Designing an antibody Fv against thioredoxin

The target is a thiol reductase thioredoxin, or one domain of it. Its site comprises the C-terminal helix with neighbouring strands and loops.

Target sequence: MSKFGELIDAKVPVLIDFFTEWNEPSVAMNEVIRDVAAALGDKARVIKIDVEKNRELADALRVKGLPTLMIYKAGQMVWRQSGELDANTLITLVQEQA

Starting Fv: VH: QVQLQESGPGLVKPSETLSLTCTVSGFSISNYGLHWVRQAPGKGLEWLGVILSLGLTLYNTPFTSRLTISVDTSKNQFSLKLSSVTAADTAVYYCARSRSLELDHWGQGTLVTVSS VL: EIVLTQSPDFQSVTPKEKVTITCRASQSVGDLLHWYQQKPDQSPKLLIKHVDTLESGIPSRFSGSGSGTDFTLTINSLEAEDAATYYCQQSVKHPYTFGQGTKLEIK

In silico complex, binder last:
Amino acid sequence: MSKFGELIDAKVPVLIDFFTEWNEPSVAMNEVIRDVAAALGDKARVIKIDVEKNRELADALRVKGLPTLMIYKAGQMVWRQSGELDANTLITLVQEQA
Amino acid sequence: QVQLQESGPGLVKPSETLSLTCTVSGFSISNYGLHWVRQAPGKGLEWLGVILSLGLTLYNTPFTSRLTISVDTSKNQFSLKLSSVTAADTAVYYCARSRSLELDHWGQGTLVTVSS
Amino acid sequence: EIVLTQSPDFQSVTPKEKVTITCRASQSVGDLLHWYQQKPDQSPKLLIKHVDTLESGIPSRFSGSGSGTDFTLTINSLEAEDAATYYCQQSVKHPYTFGQGTKLEIK
């Protein structure tokens, strides 16, 4: 089982933020992701993945626009979208997967 | 088969509290966003708020001081309370559910009239 | 909040014609844009989710397109039962909002 496979194989929803540090929309998402993690606590796993440090993974998942947000449940991708979202929308979406 | 059905009084006096219940069947209430939407006669749709599986509620800004959405999982129900109503709150009230942020199933709607 | 402006407000159409309804957002909504149909005295019904994905049970004459701020609902061969009011709705940012509606009538 790959390292990524282990990350998404969780009993709670897994939210992933694919980002780069120089991309302004990705940087804007930092506060949003922090707020989502605080609101959800242990009811979700929240992960940030730097695309430049994980190029092969990002290519395999066809991550093109940044930020790219994904939600996994039981090892399966159940939602993805490129671009920014506000914290309340992400909380809503992740909890709908609970 | 997924169903949602609104129930409650059709007439409420000004300044009192509007109280509605949505009874659901065909799905686990804890796996969806549970919304209230209203429509004044001859007007468009207005999103009021949502209650989520962990009990978090999110309300449309004009309603934050007057609106309470709650859930009773043992009865497969969620409810709306809107305090201090006026004639402007006269509308058809719909309950609806979401999974990927779209409202994929709606109740039939119930008309609530605010009148003396 | 994000304002959705539909065009036209009202349209009288002939059966079998192609009908186009537009929805313009005051800021980008990405692809979190949905379309609902509401027939007279009925509740709204989801037609299209996420811009272009047809909900189960919706006839293939309905389609959606667009991105960012400009979106279109198309009915390729209008049928009499399509007389209704159509609403777009965004779910990118709280509070979620609807367009003002487009009413279609059959000539």

All structures and binding outcomes here are computed predictions, not measurements. Binder residues are marked HC (heavy chain) or LC (light chain), unmarked residues are the target's, and numbering is sequential along each chain.

The starting Fv is the first lead. Its CDR-H2 lies against Gln95, CDR-H3 hydrogen-bonds to Glu96, and CDR-L3 meets Asp86 and Thr89.

1. Q: What comes of mutating HC leucine 58 to phenylalanine and HC leucine 101 to threonine?
A: The candidate is a poorer predicted binder. In the current lead, HC Leu58 rests on Asn88, while HC Leu101 in CDR-H3 covers Thr89, Thr92 and Leu93. Threonine may cover that patch less well, but the candidate has no reliable pose and neither mutation is isolated.

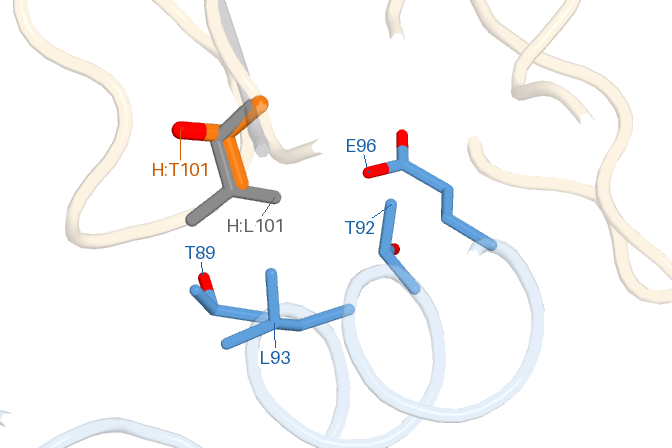
HC leucine 101 to threonine, overlaid on the lead's pose by Thr89, Thr92 and Leu93, with the old side chain gray, the new orange and the target blue. Here and below, any dashes link polar atoms that lie close in one sampled model; a bond that most other predictions lack is treated as absent in the text.

2. Q: What about HC leucine 58 to histidine with HC leucine 101 to phenylalanine?
A: This pair underperforms in silico. The same leucine contacts give way to an uncertain placement. A rigid ring may fit the helix poorly at either position.

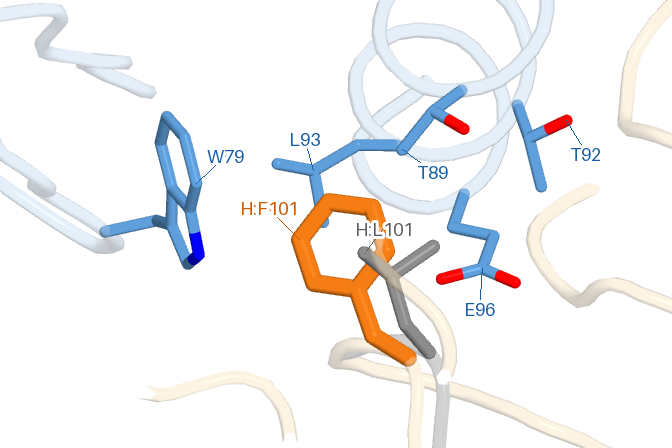
HC leucine 101 to phenylalanine, overlaid on the lead's pose near Trp79, Thr92 and Leu93.

3. Q: How does HC serine 53 to asparagine fare with LC aspartate 31 to phenylalanine?
A: The pair is predicted to destabilize the complex. HC Ser53 hydrogen-bonds to the Gln95 backbone, and LC Asp31 grazes Gln81. Both replacements are larger, but without a dependable pose the cause stays open.

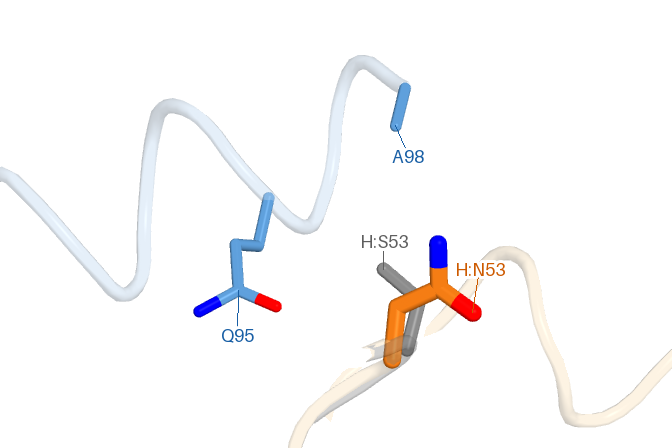
HC serine 53 to asparagine, beside Gln95 and Ala98.

4. Q: What follows from HC arginine 99 to histidine plus HC leucine 101 to tyrosine?
A: Predicted binding is poorer. Both original residues hydrogen-bond to Glu96, and the candidate cannot be placed confidently. Two new rings may disturb CDR-H3's fit to the helix.

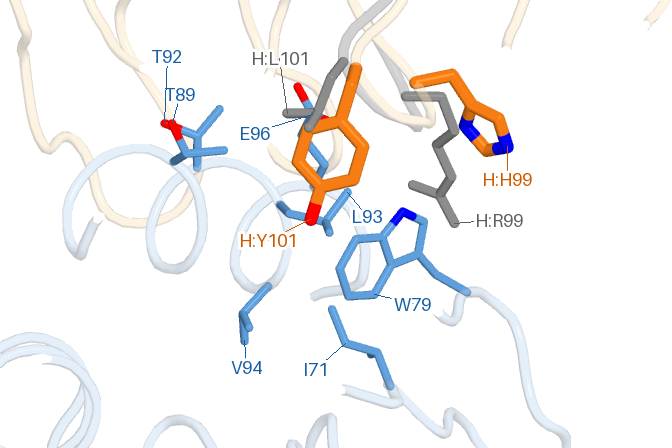
HC arginine 99 to histidine and HC leucine 101 to tyrosine, overlaid on the lead's pose near Trp79, Leu93 and Glu96.

5. Q: What does HC arginine 99 to lysine do alone?
A: It underperforms in silico. HC Arg99 bonds to the Glu96 backbone and to Gln97, despite lying near the similarly charged Lys73. Lysine keeps the charge but yields no trustworthy pose, suggesting that arginine's shape or hydrogen bonding matters.

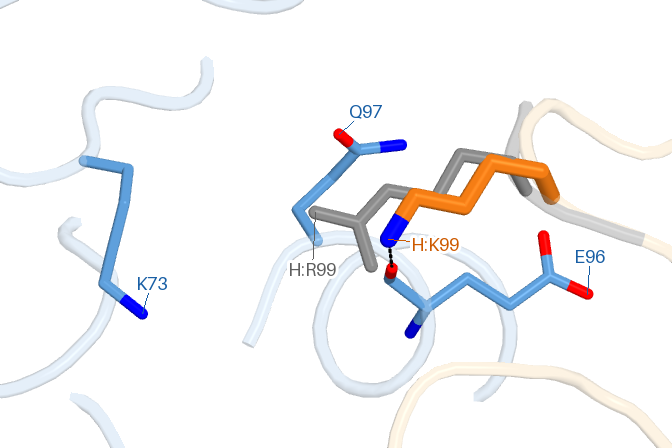
HC arginine 99 to lysine, with Lys73, Glu96 and Gln97.

6. Q: How does HC serine 100 to asparagine fare?
A: Predicted binding is about unchanged, and the current lead stays. HC Asn100 retains the backbone bond to Glu96, adds a bond to Gln97 and meets Trp79, as do LC Leu32 and LC His50. Extra contacts need not bring a gain.

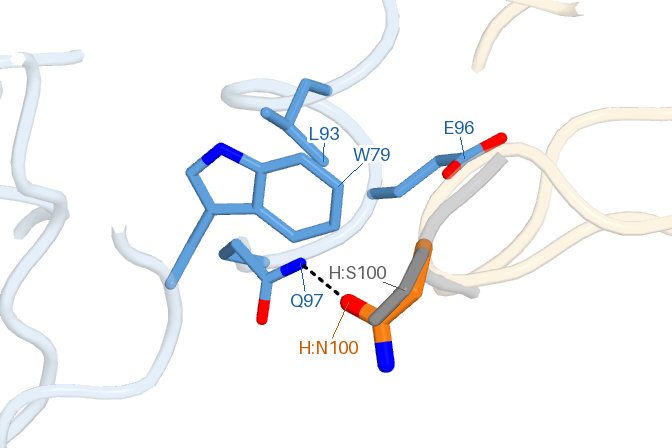
HC serine 100 to asparagine, with Trp79, Glu96 and Gln97.

7. Q: What about LC valine 92 to methionine?
A: The result is a poorer predicted binder. LC Val92 in CDR-L3 sits against Leu85 and bonds through its backbone to Thr89. With methionine the pose is uncertain, perhaps because a long, flexible chain fits less neatly.

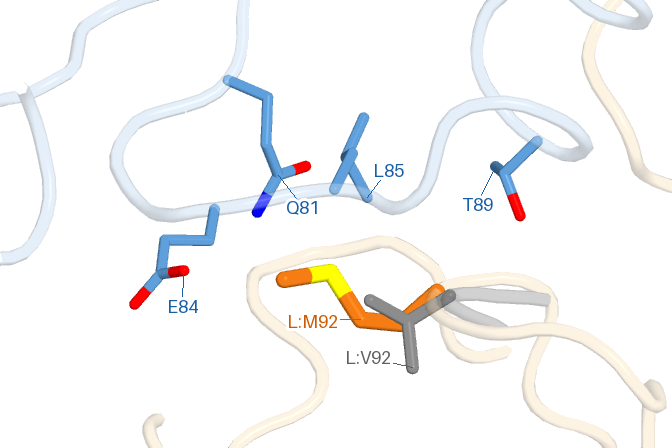
LC valine 92 to methionine, near Leu85 and Thr89.

8. Q: What happens with HC serine 100 to asparagine and LC glycine 30 to leucine?
A: The candidate is a far better predicted binder and becomes the current lead. HC Asn100 again adds Trp79 and Gln97 to its Glu96 contact. In CDR-L1, where glycine only brushes Gln81, LC Leu30 covers Gln81 and Gly83. LC Asp31 gains a bond to Gln81, while HC Leu101 and LC Leu32 reach Trp79. Since the asparagine alone is neutral, the leucine's added packing probably drives the gain, alone or in partnership with it.

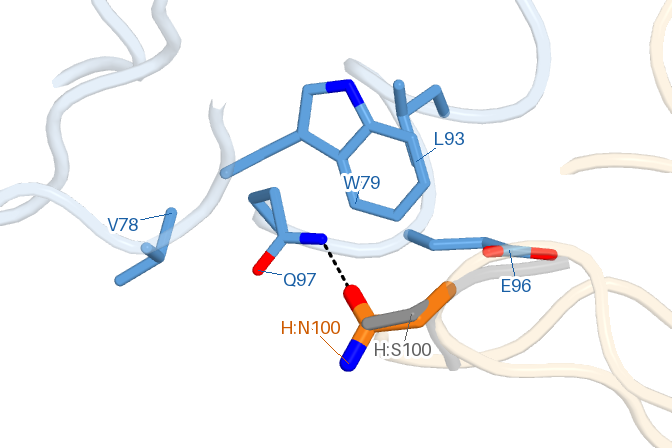
HC serine 100 to asparagine, among Val78, Trp79, Glu96 and Gln97.

9. Q: What does LC valine 51 to alanine do?
A: It performs about equally in silico and is not kept. Neither side chain at this CDR-L2 position steadily touches the target, although HC Ser53 gains a bond to the Gln95 backbone.

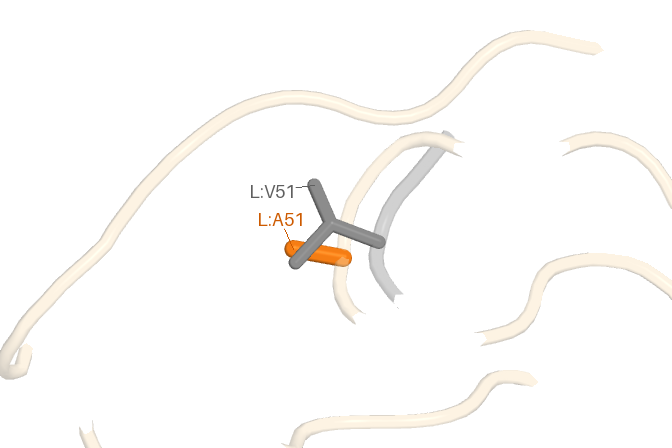
LC valine 51 to alanine, with no target residue close enough to draw.

10. Q: What comes of HC glycine 33 to asparagine with HC arginine 99 to lysine?
A: The pair is predicted to destabilize the complex greatly. HC Gly33 skims Glu96 and HC Arg99 bonds to its backbone, whereas the candidate has no convincing placement. Lysine is already unfavorable in candidate 5, and asparagine may add crowding.

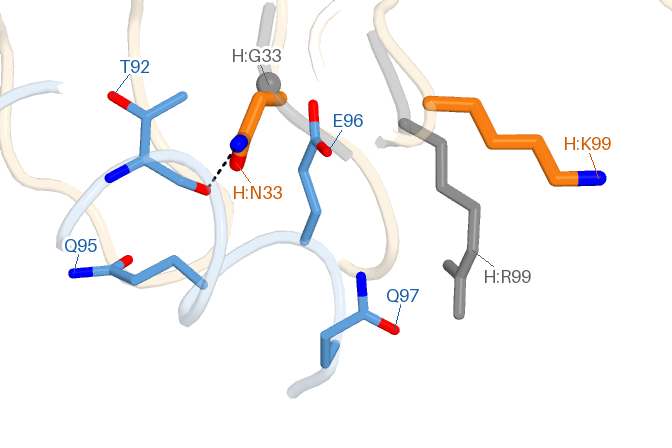
HC glycine 33 to asparagine and HC arginine 99 to lysine, near Gln95, Glu96 and Gln97.

11. Q: How do HC serine 30 to glutamate and LC lysine 93 to tyrosine fare?
A: They underperform in silico. HC Glu30 loses serine's faint contact with Gln95, while LC Tyr93 lies against Asp86 as lysine does. Removing a positive charge beside that acid may cost attraction, though neither mutation is isolated.

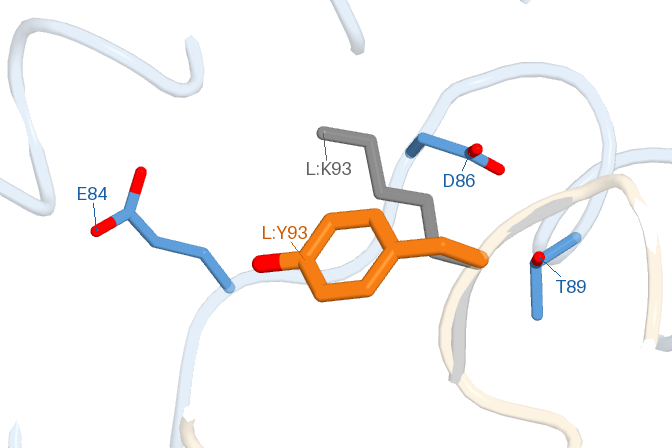
LC lysine 93 to tyrosine, with Glu84, Asp86 and Thr89.

12. Q: What about HC leucine 52 to proline plus HC leucine 56 to phenylalanine?
A: Predicted binding is poorer. HC Pro52 keeps Gln95 but loses Ile91 and Thr92, and HC Phe56 trades Ile91 for Ala39. HC Ser53 loses its backbone bond to Gln95, while HC Leu101 and LC Leu32 leave Trp79, suggesting a wider loosening.

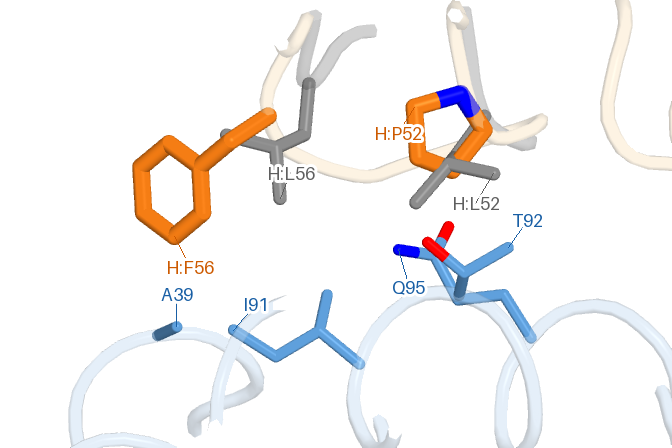
HC leucine 52 to proline and HC leucine 56 to phenylalanine, with Ala39, Ile91, Thr92 and Gln95.

13. Q: What follows from HC leucine 58 to glutamine and HC serine 98 to tyrosine?
A: The candidate is a far poorer predicted binder. HC Leu58 meets Asn88, and HC Ser98 hydrogen-bonds to Glu96. Tyrosine may be too bulky for serine's place, but no reliable pose is available to check this.

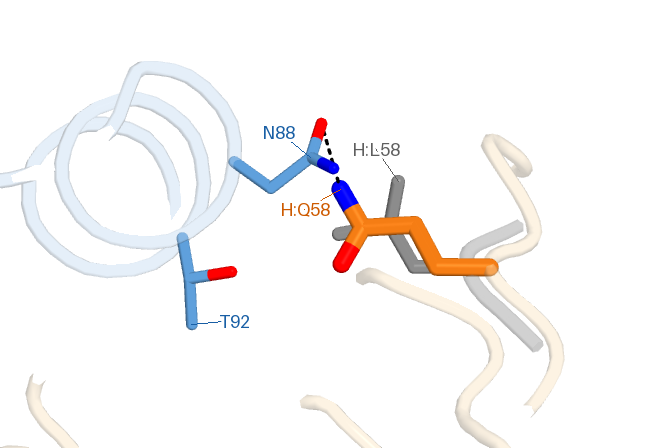
HC leucine 58 to glutamine, beside Asn88 and Thr92.

14. Q: What comes of HC asparagine 31 to glycine with HC serine 53 to proline?
A: The pair is predicted to stabilize the complex, and both mutations enter the current lead. HC Gly31 still grazes Glu96 but no longer Ala98. HC Pro53 replaces hydrogen bonds to Gln95 with packing. Proline may steady CDR-H2, although either mutation could be responsible.

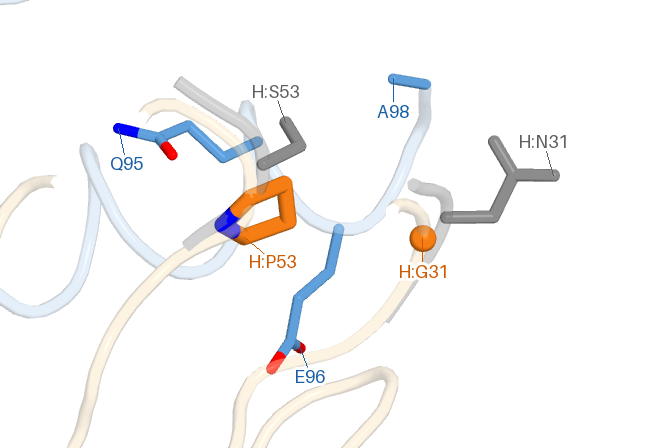
HC serine 53 to proline and HC asparagine 31 to glycine, with Gln95, Glu96 and Ala98.

15. Q: What does LC tyrosine 96 to tryptophan do?
A: It outperforms the current lead in silico and is carried forward. The tyrosine lightly touches Thr89 and Thr92, whereas tryptophan makes no lasting target contact. LC Lys93 and LC His94 lose contacts with Asp86, and the latter also with Thr89. The contacts do not explain this gain.

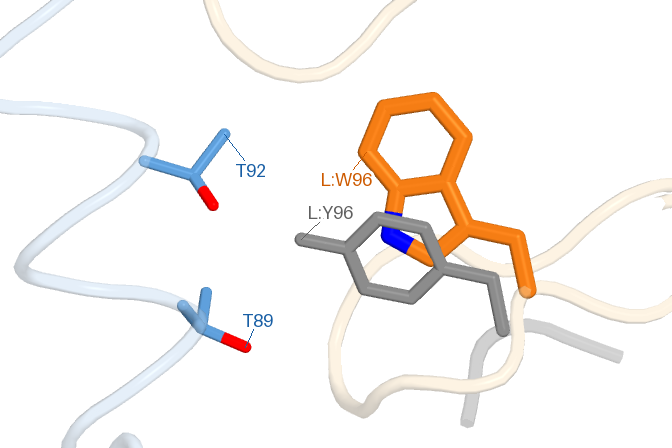
LC tyrosine 96 to tryptophan, near Thr89 and Thr92.

16. Q: How does HC leucine 58 to glutamine fare alone?
A: It gives a poorer predicted binder. Glutamine keeps the packing against Asn88 and adds a hydrogen bond to it, while HC Leu52 gains Ile91 and HC Arg99 leaves Lys73. These changes look helpful, but perhaps do not repay stripping water from the amide.

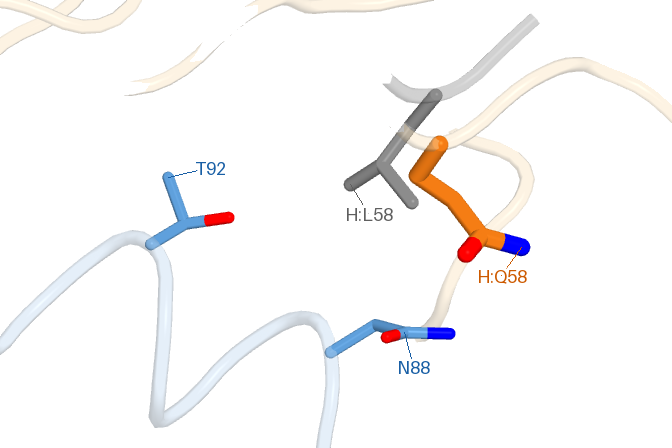
HC leucine 58 to glutamine, with Asn88 and Thr92.

17. Q: What about HC proline 53 to threonine with LC valine 92 to leucine?
A: Predicted binding stays about level, and neither mutation is kept. HC Thr53 has less contact with Gln95, while LC Leu92 preserves the backbone bond to Thr89. HC Gly55 gains a bond to Gln95 and HC Leu56 meets Ile91, but HC Leu54 leaves Lys43, so the changes may cancel.

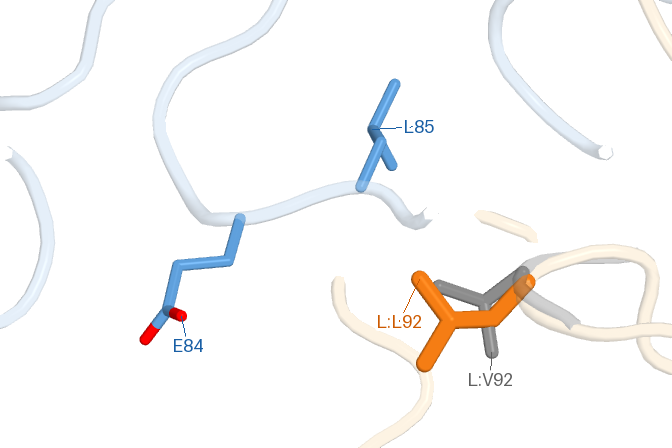
LC valine 92 to leucine, beside Glu84 and Leu85.

The best design is candidate 15, a far better predicted binder than the start, with a confidently modelled interface. It carries HC Gly31, HC Pro53, HC Asn100, LC Leu30 and LC Trp96.

Final Fv: VH: QVQLQESGPGLVKPSETLSLTCTVSGFSISGYGLHWVRQAPGKGLEWLGVILPLGLTLYNTPFTSRLTISVDTSKNQFSLKLSSVTAADTAVYYCARSRNLELDHWGQGTLVTVSS VL: EIVLTQSPDFQSVTPKEKVTITCRASQSVLDLLHWYQQKPDQSPKLLIKHVDTLESGIPSRFSGSGSGTDFTLTINSLEAEDAATYYCQQSVKHPWTFGQGTKLEIK

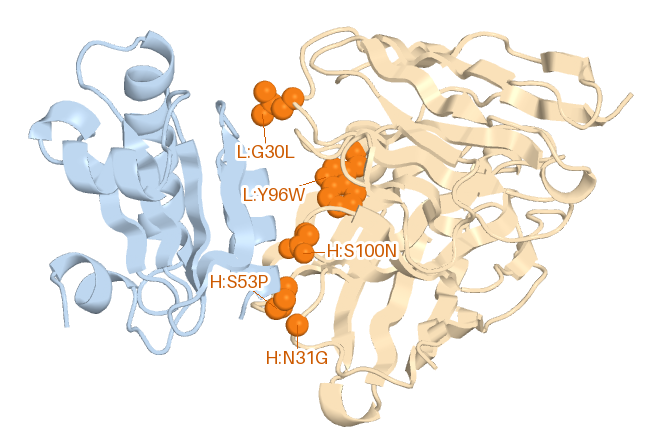
The final complex, with the target pale blue, the binder pale orange and side chains that differ from the start as orange spheres.

What does this target want? Along its helix, the predictions favor aliphatic side chains: HC Leu52 and HC Leu54 at Gln95, HC Leu58 at Asn88, and HC Leu101 across Thr89, Thr92 and Leu93. Around Glu96 and Gln97 they favor compact hydrogen-bonding residues, HC Ser98 and HC Asn100, with HC Arg99 retained between them.

The largest predicted gain extends coverage over Trp79, Gln81 and Gly83, pairing nonpolar LC Leu30 with HC Asn100. HC Gly31 with HC Pro53 is also favored, as is LC Trp96, for less clear reasons.

The predictions disfavor HC Lys99, HC Gln58 and LC Met92 individually. Evidence from paired mutations also cautions against replacing HC Leu101 with threonine or an aromatic, enlarging HC Gly33 or HC Ser98, and disturbing HC Leu52 and HC Leu56.